Scientist: This site on acylphosphatase from Clostridia combines a glycine-rich loop, positively charged arginines and aromatic rings. What side chains should a 66-residue helical minibinder offer to such a mixed surface?

The target sequence is MIRCLIIVEGRVQGVGFRYFAQSNAIKYALTGFARNLNNGMVEIQVQGLEENISKFLSIIKEGNRFIRVDDYSLKKIGLVEDENKFKVSY

The starting binder is NAEEEIRRRNRKRFAEYVVRIFTEKPELSLAEQLESIHHFYQELMEYQRKELRELRRALREHHHHQ

In silico complex, binder last:
């Protein structure tokens, strides 16, 4: 069990990226959240098995026809207890 | 005008997403397809509001520098 802070840059706001992240986080049994930052980036925090976070990261980096990930940073951070959902706020 | 161009581009982007979700994601149920479309629309409209706000601010600043 690890938790990662991921900051994503690219065409990632207004293109369904937060929902895309949520859908894939659920698929890989990850909890956390995704939120838009004022500077045009998206903050993602994911918690779960390291192998599943790696799979998740590969998928979101690939993006899709509407989402283009140009760069990202990844940092391990402290675990959150009793987290059972991946949340998106609008 | 520039506001109409932003709105037109975003309507086209939304229509493209709707067509593509039905043609490229047939394995999803109709409910799942509609949920995906709804969330895309929400993110697009949130972003459009930001775009329009920034455009209006830029036009005010241009006017002040003339």
């Amino acid at each position: 069990m690890i938790r990662c802070l991921i900051i994503v840059e690219g065409r990632v706001q207004g293109v369904g990226f937060r929902y895309f992240a949520q859908s894939n986080a659920i698929k890989y049994a990850l909890t956390g959240f995704a939120r838009n930052l004022n500077n045009g980036m998206v903050e993602i925090q994911v918690q779960g098995l390291e192998e599943n976070i790696s799979k998740f990261l590969s998928i979101i980096k690939e993006g899709n026809r509407f989402i283009r990930v140009d760069d990202y940073s990844l940092k391990k951070i402290g675990l959150v207890e009793d987290e059972n959902k991946f949340k998106v706020s609008y | 005008n520039a506001e109409e161009e932003i709105r037109r581009r975003n309507r086209k982007r939304f229509a493209e997403y709707v067509v593509r979700i039905f043609t490229e994601k047939p394995e999803l149920s109709l409910a799942e397809q509609l949920e995906s479309i709804h969330h895309f629309y929400q993110e697009l409209m949130e972003y459009q509001r930001k775009e329009l706000r920034e455009l209006r601010r830029a036009l005010r600043e241009h006017h002040h520098h003339q």

Colleague: We can compare replacements, each made on the best design so far. Every complex here is a computed model, and every binding outcome is a prediction, not a measurement.

Scientist: The first trial is Q42F+E43I, in the binder's second helix. What happens?

Colleague: Computed binding goes down sharply. Binder Q42 rests against target Y90, while E43 hydrogen-bonds to Y90 and the target backbone from G16 to Y19, and forms a salt bridge with R18. The variant has no reliable placement. Isoleucine cannot make those polar bonds, a likely cause, though the two replacements are not separated.

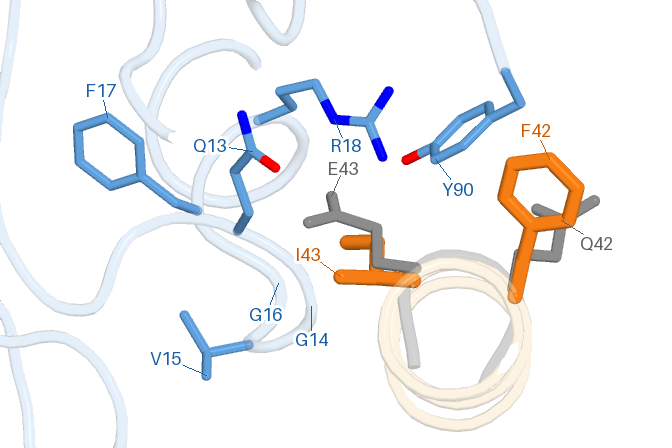
Q42F+E43I overlaid on the earlier pose near target G16, R18 and Y90, with old side chains gray, new ones orange and target residues blue. The close-ups each come from a single predicted structure, whose polar contacts are dashed; a bond that most other predictions lack is treated as absent in the text.

Scientist: What about L44R, in the same helix?

Colleague: It is a far poorer predicted binder. L44 only grazes target G14, yet with arginine the model cannot settle on a complex. That slight contact does not explain the loss.

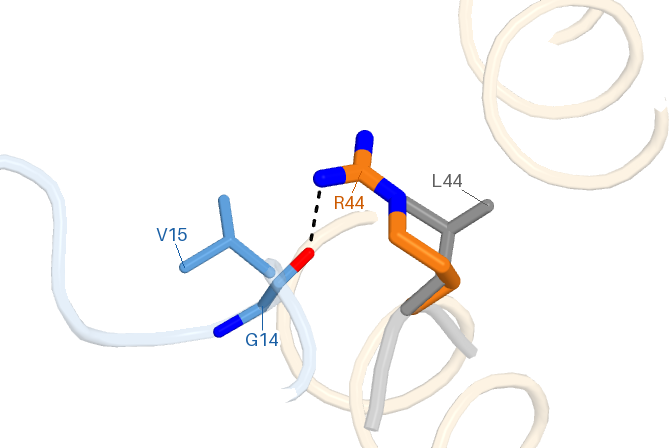
L44R beside target G14 and V15.

Scientist: And Y47Q, a turn farther along?

Colleague: That is expected to reduce affinity greatly. Y47 lies against target Q13 and G14, and the glutamine variant has no dependable pose. A broad ring probably covers this loop better than a slender polar chain.

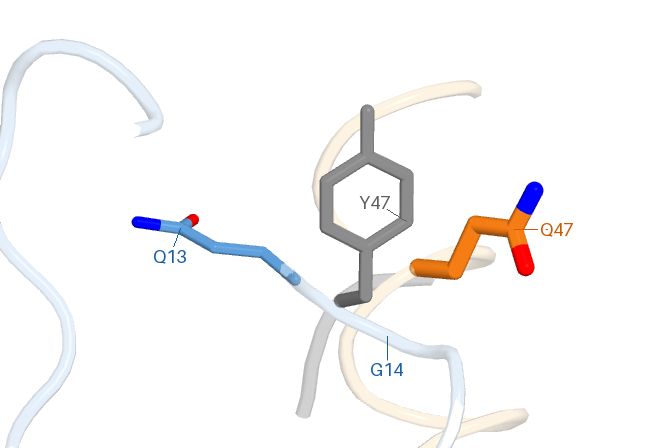
Y47Q with target Q13 and G14.

Scientist: How does H39W fare, earlier in that helix?

Colleague: Computed binding drops steeply. H39 sits against target Y19, and with tryptophan the binder's placement becomes uncertain. The larger ring may be hard to accommodate.

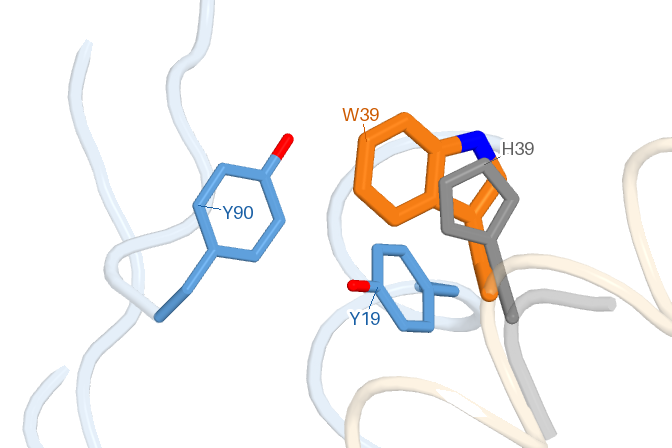
H39W near target Y19 and Y90.

Scientist: What does E35R+E43D do on the second helix?

Colleague: Computed binding goes up, and both replacements are carried forward. Binder position 35 only brushes target Y19 before and after. D43 keeps the salt bridge to target R18, fits against G14 and G16, and now hydrogen-bonds to the backbone of V15 and G16. A shorter acid may suit this loop, since backbone NH groups are good partners for a carboxylate, but neither replacement can take the credit alone.

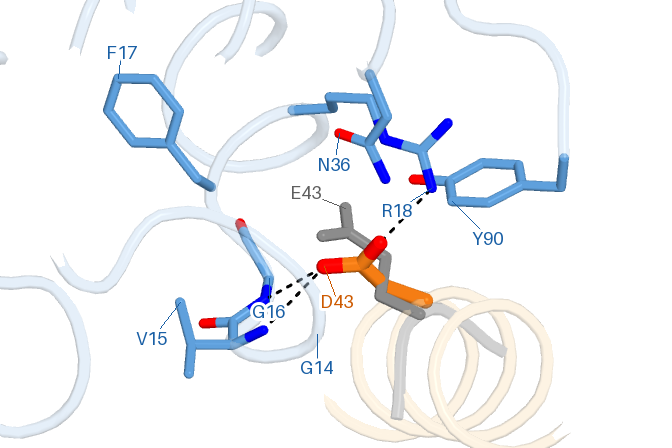
E43D beside target G14, V15, G16 and R18.

Scientist: With those in place, what about F40L?

Colleague: Predicted binding is much weaker. F40, in the middle of the second helix, contacts target V15 and F66, while the leucine variant cannot be placed reliably. Leucine is also hydrophobic, so the ring's size and shape probably matter.

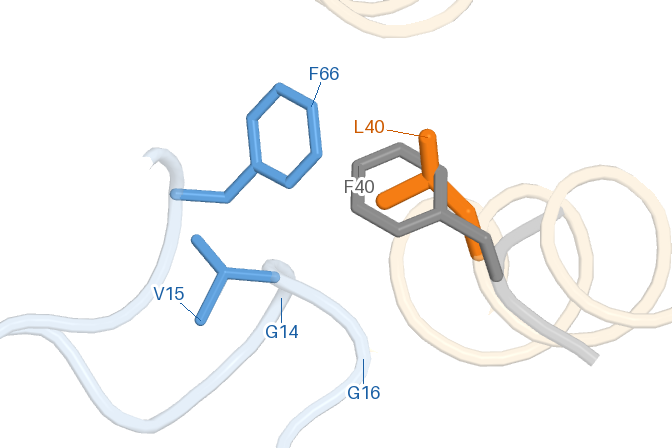
F40L with target V15 and F66.

Scientist: And H39V+D43L, a helical turn apart?

Colleague: The pair makes a far poorer predicted binder, with no trustworthy pose. It removes both the histidine against target Y19 and the carboxylate that engages the target's loop backbone and R18. Either loss could contribute.

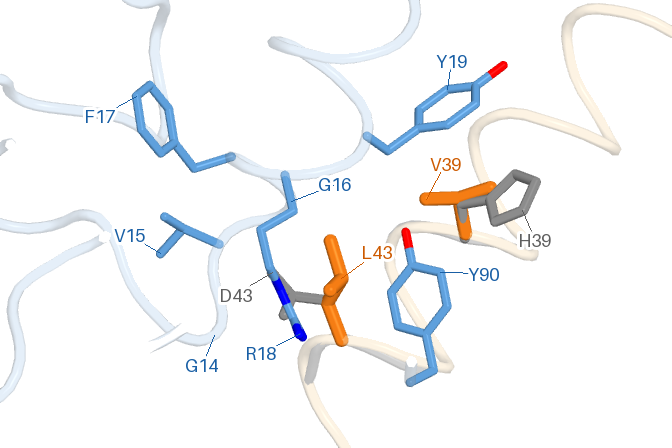
H39V+D43L overlaid on the earlier pose near target G16, R18 and Y19.

Scientist: What happens with Q42L?

Colleague: It is expected to enhance affinity and joins the best design so far. Like glutamine, leucine lies against target Y90, but its nonpolar surface plausibly suits the ring better. Nearby, binder E46 gains a hydrogen bond to target N36, and binder D43 shifts one backbone bond from target V15 to G14.

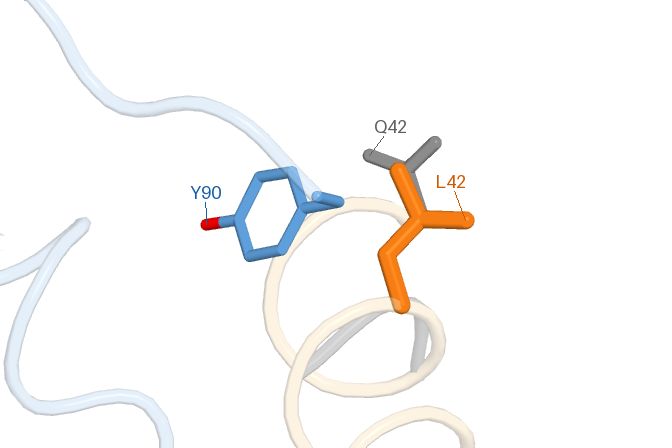
Q42L beside target Y90.

Scientist: How about Y17S+F40V, one replacement in each helix?

Colleague: Computed binding falls a long way. Binder Y17 and F40 both touch target F66, and F40 also meets target V15 and G16. With the smaller residues, no convincing complex emerges. The pair probably strips away the cover around F66, though their shares are unknown.

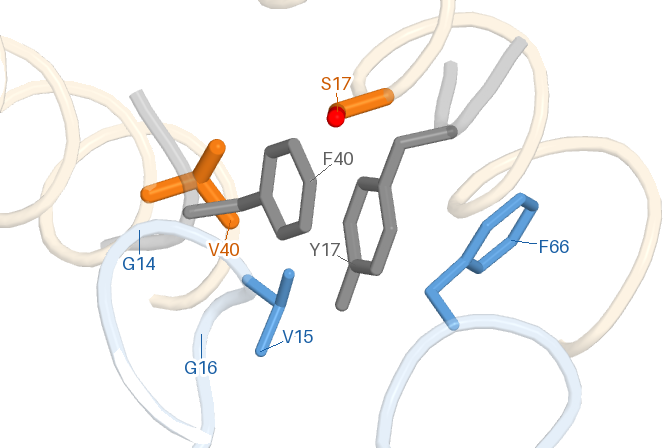
Y17S+F40V with target V15, G16 and F66.

Scientist: And L42V+E46D, both in the second helix?

Colleague: This is a much poorer predicted binder. V42 still touches target Y90 and D46 still pairs with target R18, but the hydrogen bond to target N36 disappears. Binder D43 regains its bond to target V15. Shortening both side chains may loosen the fit, although these modest changes hardly explain so large a drop.

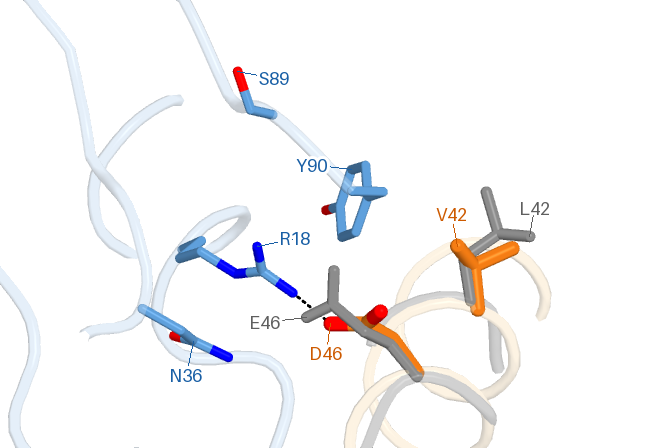
L42V+E46D near target R18, N36 and Y90.

Scientist: What does L42Y do by itself?

Colleague: Computed binding goes down. Tyrosine gives up leucine's contact with target Y90 and finds no stable partner. Binder D43 also loses its contact with Y90 and its bond to target G14, and binder E46 loses target N36. The ring may be too bulky here.

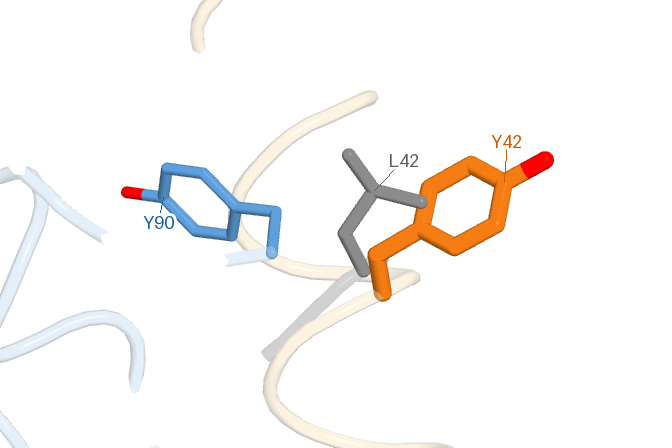
L42Y with target Y90.

Scientist: What about S36R+L44I, on the same helix?

Colleague: Together they are expected to reduce affinity. R36 lies against target Y19, which serine hardly reaches, and binder E32 gains a hydrogen bond to it. I44, like leucine, only skims target G14. The contacts do not account for the decline, and they show that added contacts need not improve a prediction.

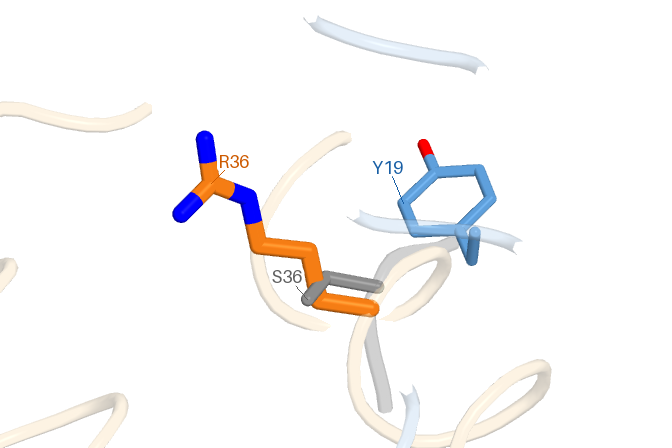
S36R beside target Y19.

Scientist: And D43T?

Colleague: Computed binding goes down heavily. D43 bonds to the backbone of target G14 and G16 and pairs with R18, whereas the threonine variant has no secure placement. With this position changed alone, it appears that a small polar group cannot stand in for a carboxylate.

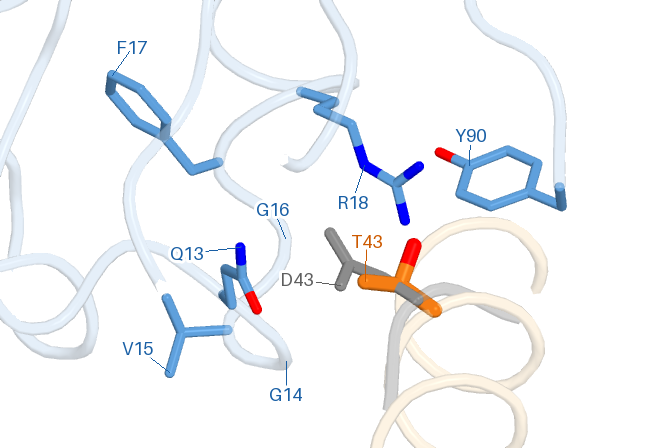
D43T overlaid on the earlier pose near target G14, G16 and R18.

Scientist: How does R20Y fare, in the first helix?

Colleague: It gives a better predicted binder and is kept. Both side chains lie against target R65 and F66, but arginine puts a positive charge close to that of R65. Tyrosine probably preserves the packing while relieving the repulsion.

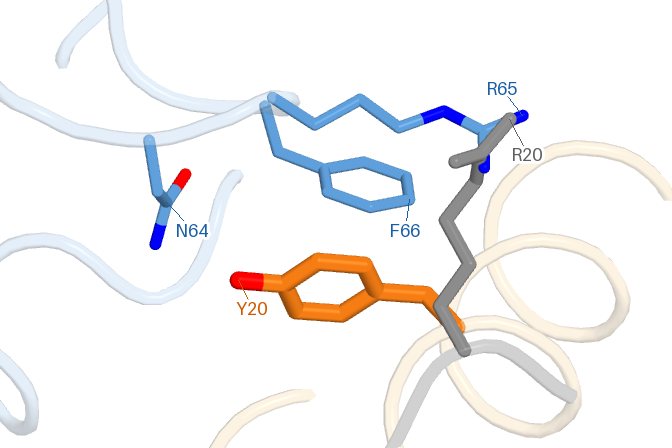
R20Y with target N64, R65 and F66.

Scientist: Back in the second helix, what about E46S?

Colleague: Predicted affinity falls. E46 forms a salt bridge with target R18 and a hydrogen bond with N36, while serine scarcely reaches target R18 and Y90. It seems to lack both the length and the charge for this position.

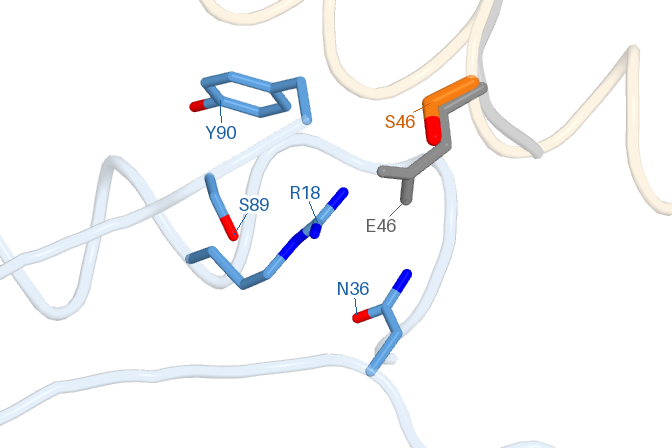
E46S near target R18, N36 and Y90.

Scientist: And F40I+L42R?

Colleague: That is expected to reduce affinity severely. I40 keeps phenylalanine's contact with target G16 but loses V15 and F66, while R42 still meets target Y90. Binder R35 loses target Y19 and binder E46 loses target N36, although binder K50 picks up target N38. Lost ring packing would fit the F40L result, but arginine may contribute too.

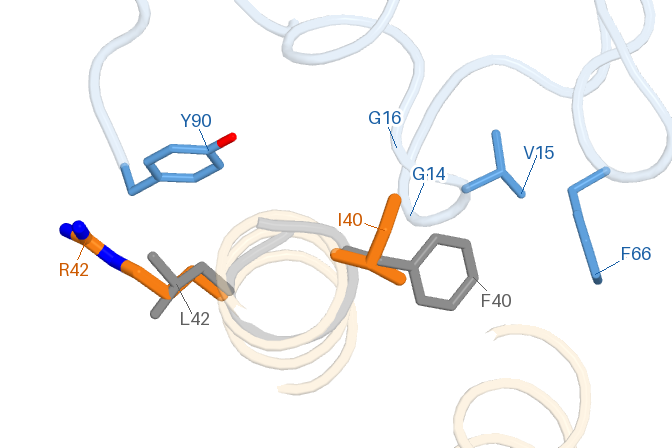
F40I+L42R with target V15, G16, F66 and Y90.

Scientist: What comes of R35K+L44M?

Colleague: Computed binding is essentially unchanged, so the pair is not carried forward. Lysine rests on target Y19 as arginine does, and methionine, like leucine, only grazes target G14. Each preserves its side chain's general character, which may be why the pair is tolerated.

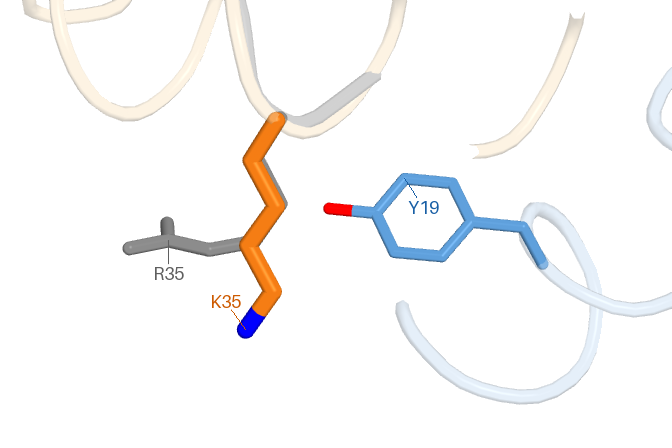
R35K beside target Y19.

Scientist: And H39W again, now on the best design so far?

Colleague: It is a poorer predicted binder. Here H39 touches target Y19 and hydrogen-bonds to target Y90. Tryptophan contacts both rings but loses that bond, and binder E46 loses its bond to target N36. The decline is milder than in the earlier trial, but both suggest that the smaller ring fits better.

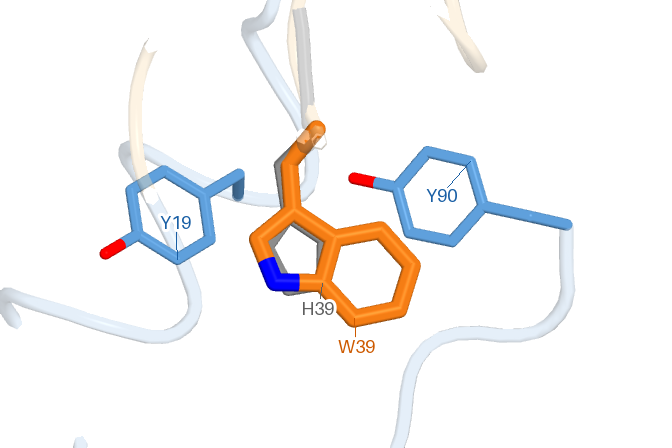
H39W with target Y19 and Y90.

Scientist: Which design comes out best overall?

Colleague: The one carrying R20Y+E35R+Q42L+E43D. It is a far better predicted binder than the start, and its interface is modelled with confidence.

Its sequence is NAEEEIRRRNRKRFAEYVVYIFTEKPELSLAEQLRSIHHFYLDLMEYQRKELRELRRALREHHHHQ

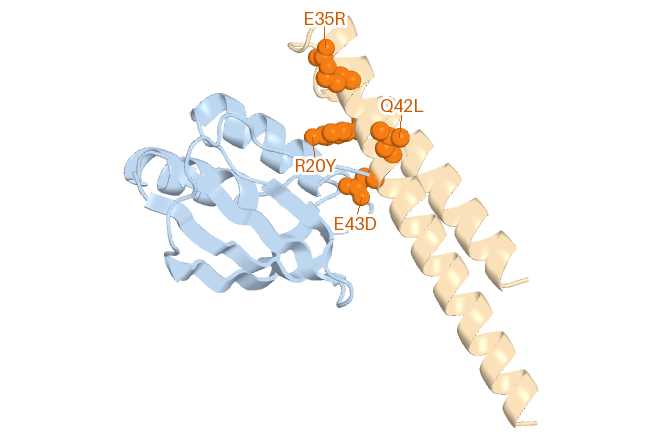
The whole final complex, with the target pale blue, the binder pale orange and the side chains that differ from the start as orange spheres.

Scientist: So what does this target want from a binder?

Colleague: The predictions favor two acids on the second helix. Aspartate at binder position 43 engages the target's loop backbone and R18, and glutamate at 46 reaches target R18 and N36. Around them, they favor binder F40 against target V15 and F66, binder Y47 over target Q13 and G14, binder H39 against target Y19 and Y90, and leucine at 42 on that same Y90.

On the first helix, they favor tyrosine over arginine at 20, beside target R65 and F66. Binder E16 and Y17 also contact F66, and binder E24 pairs with R65, though no trial isolates those three.

The changes to avoid, by these predictions, are removing either acid, giving up the rings at 40 or 47, putting tryptophan at 39 or tyrosine at 42, and placing arginine at 44.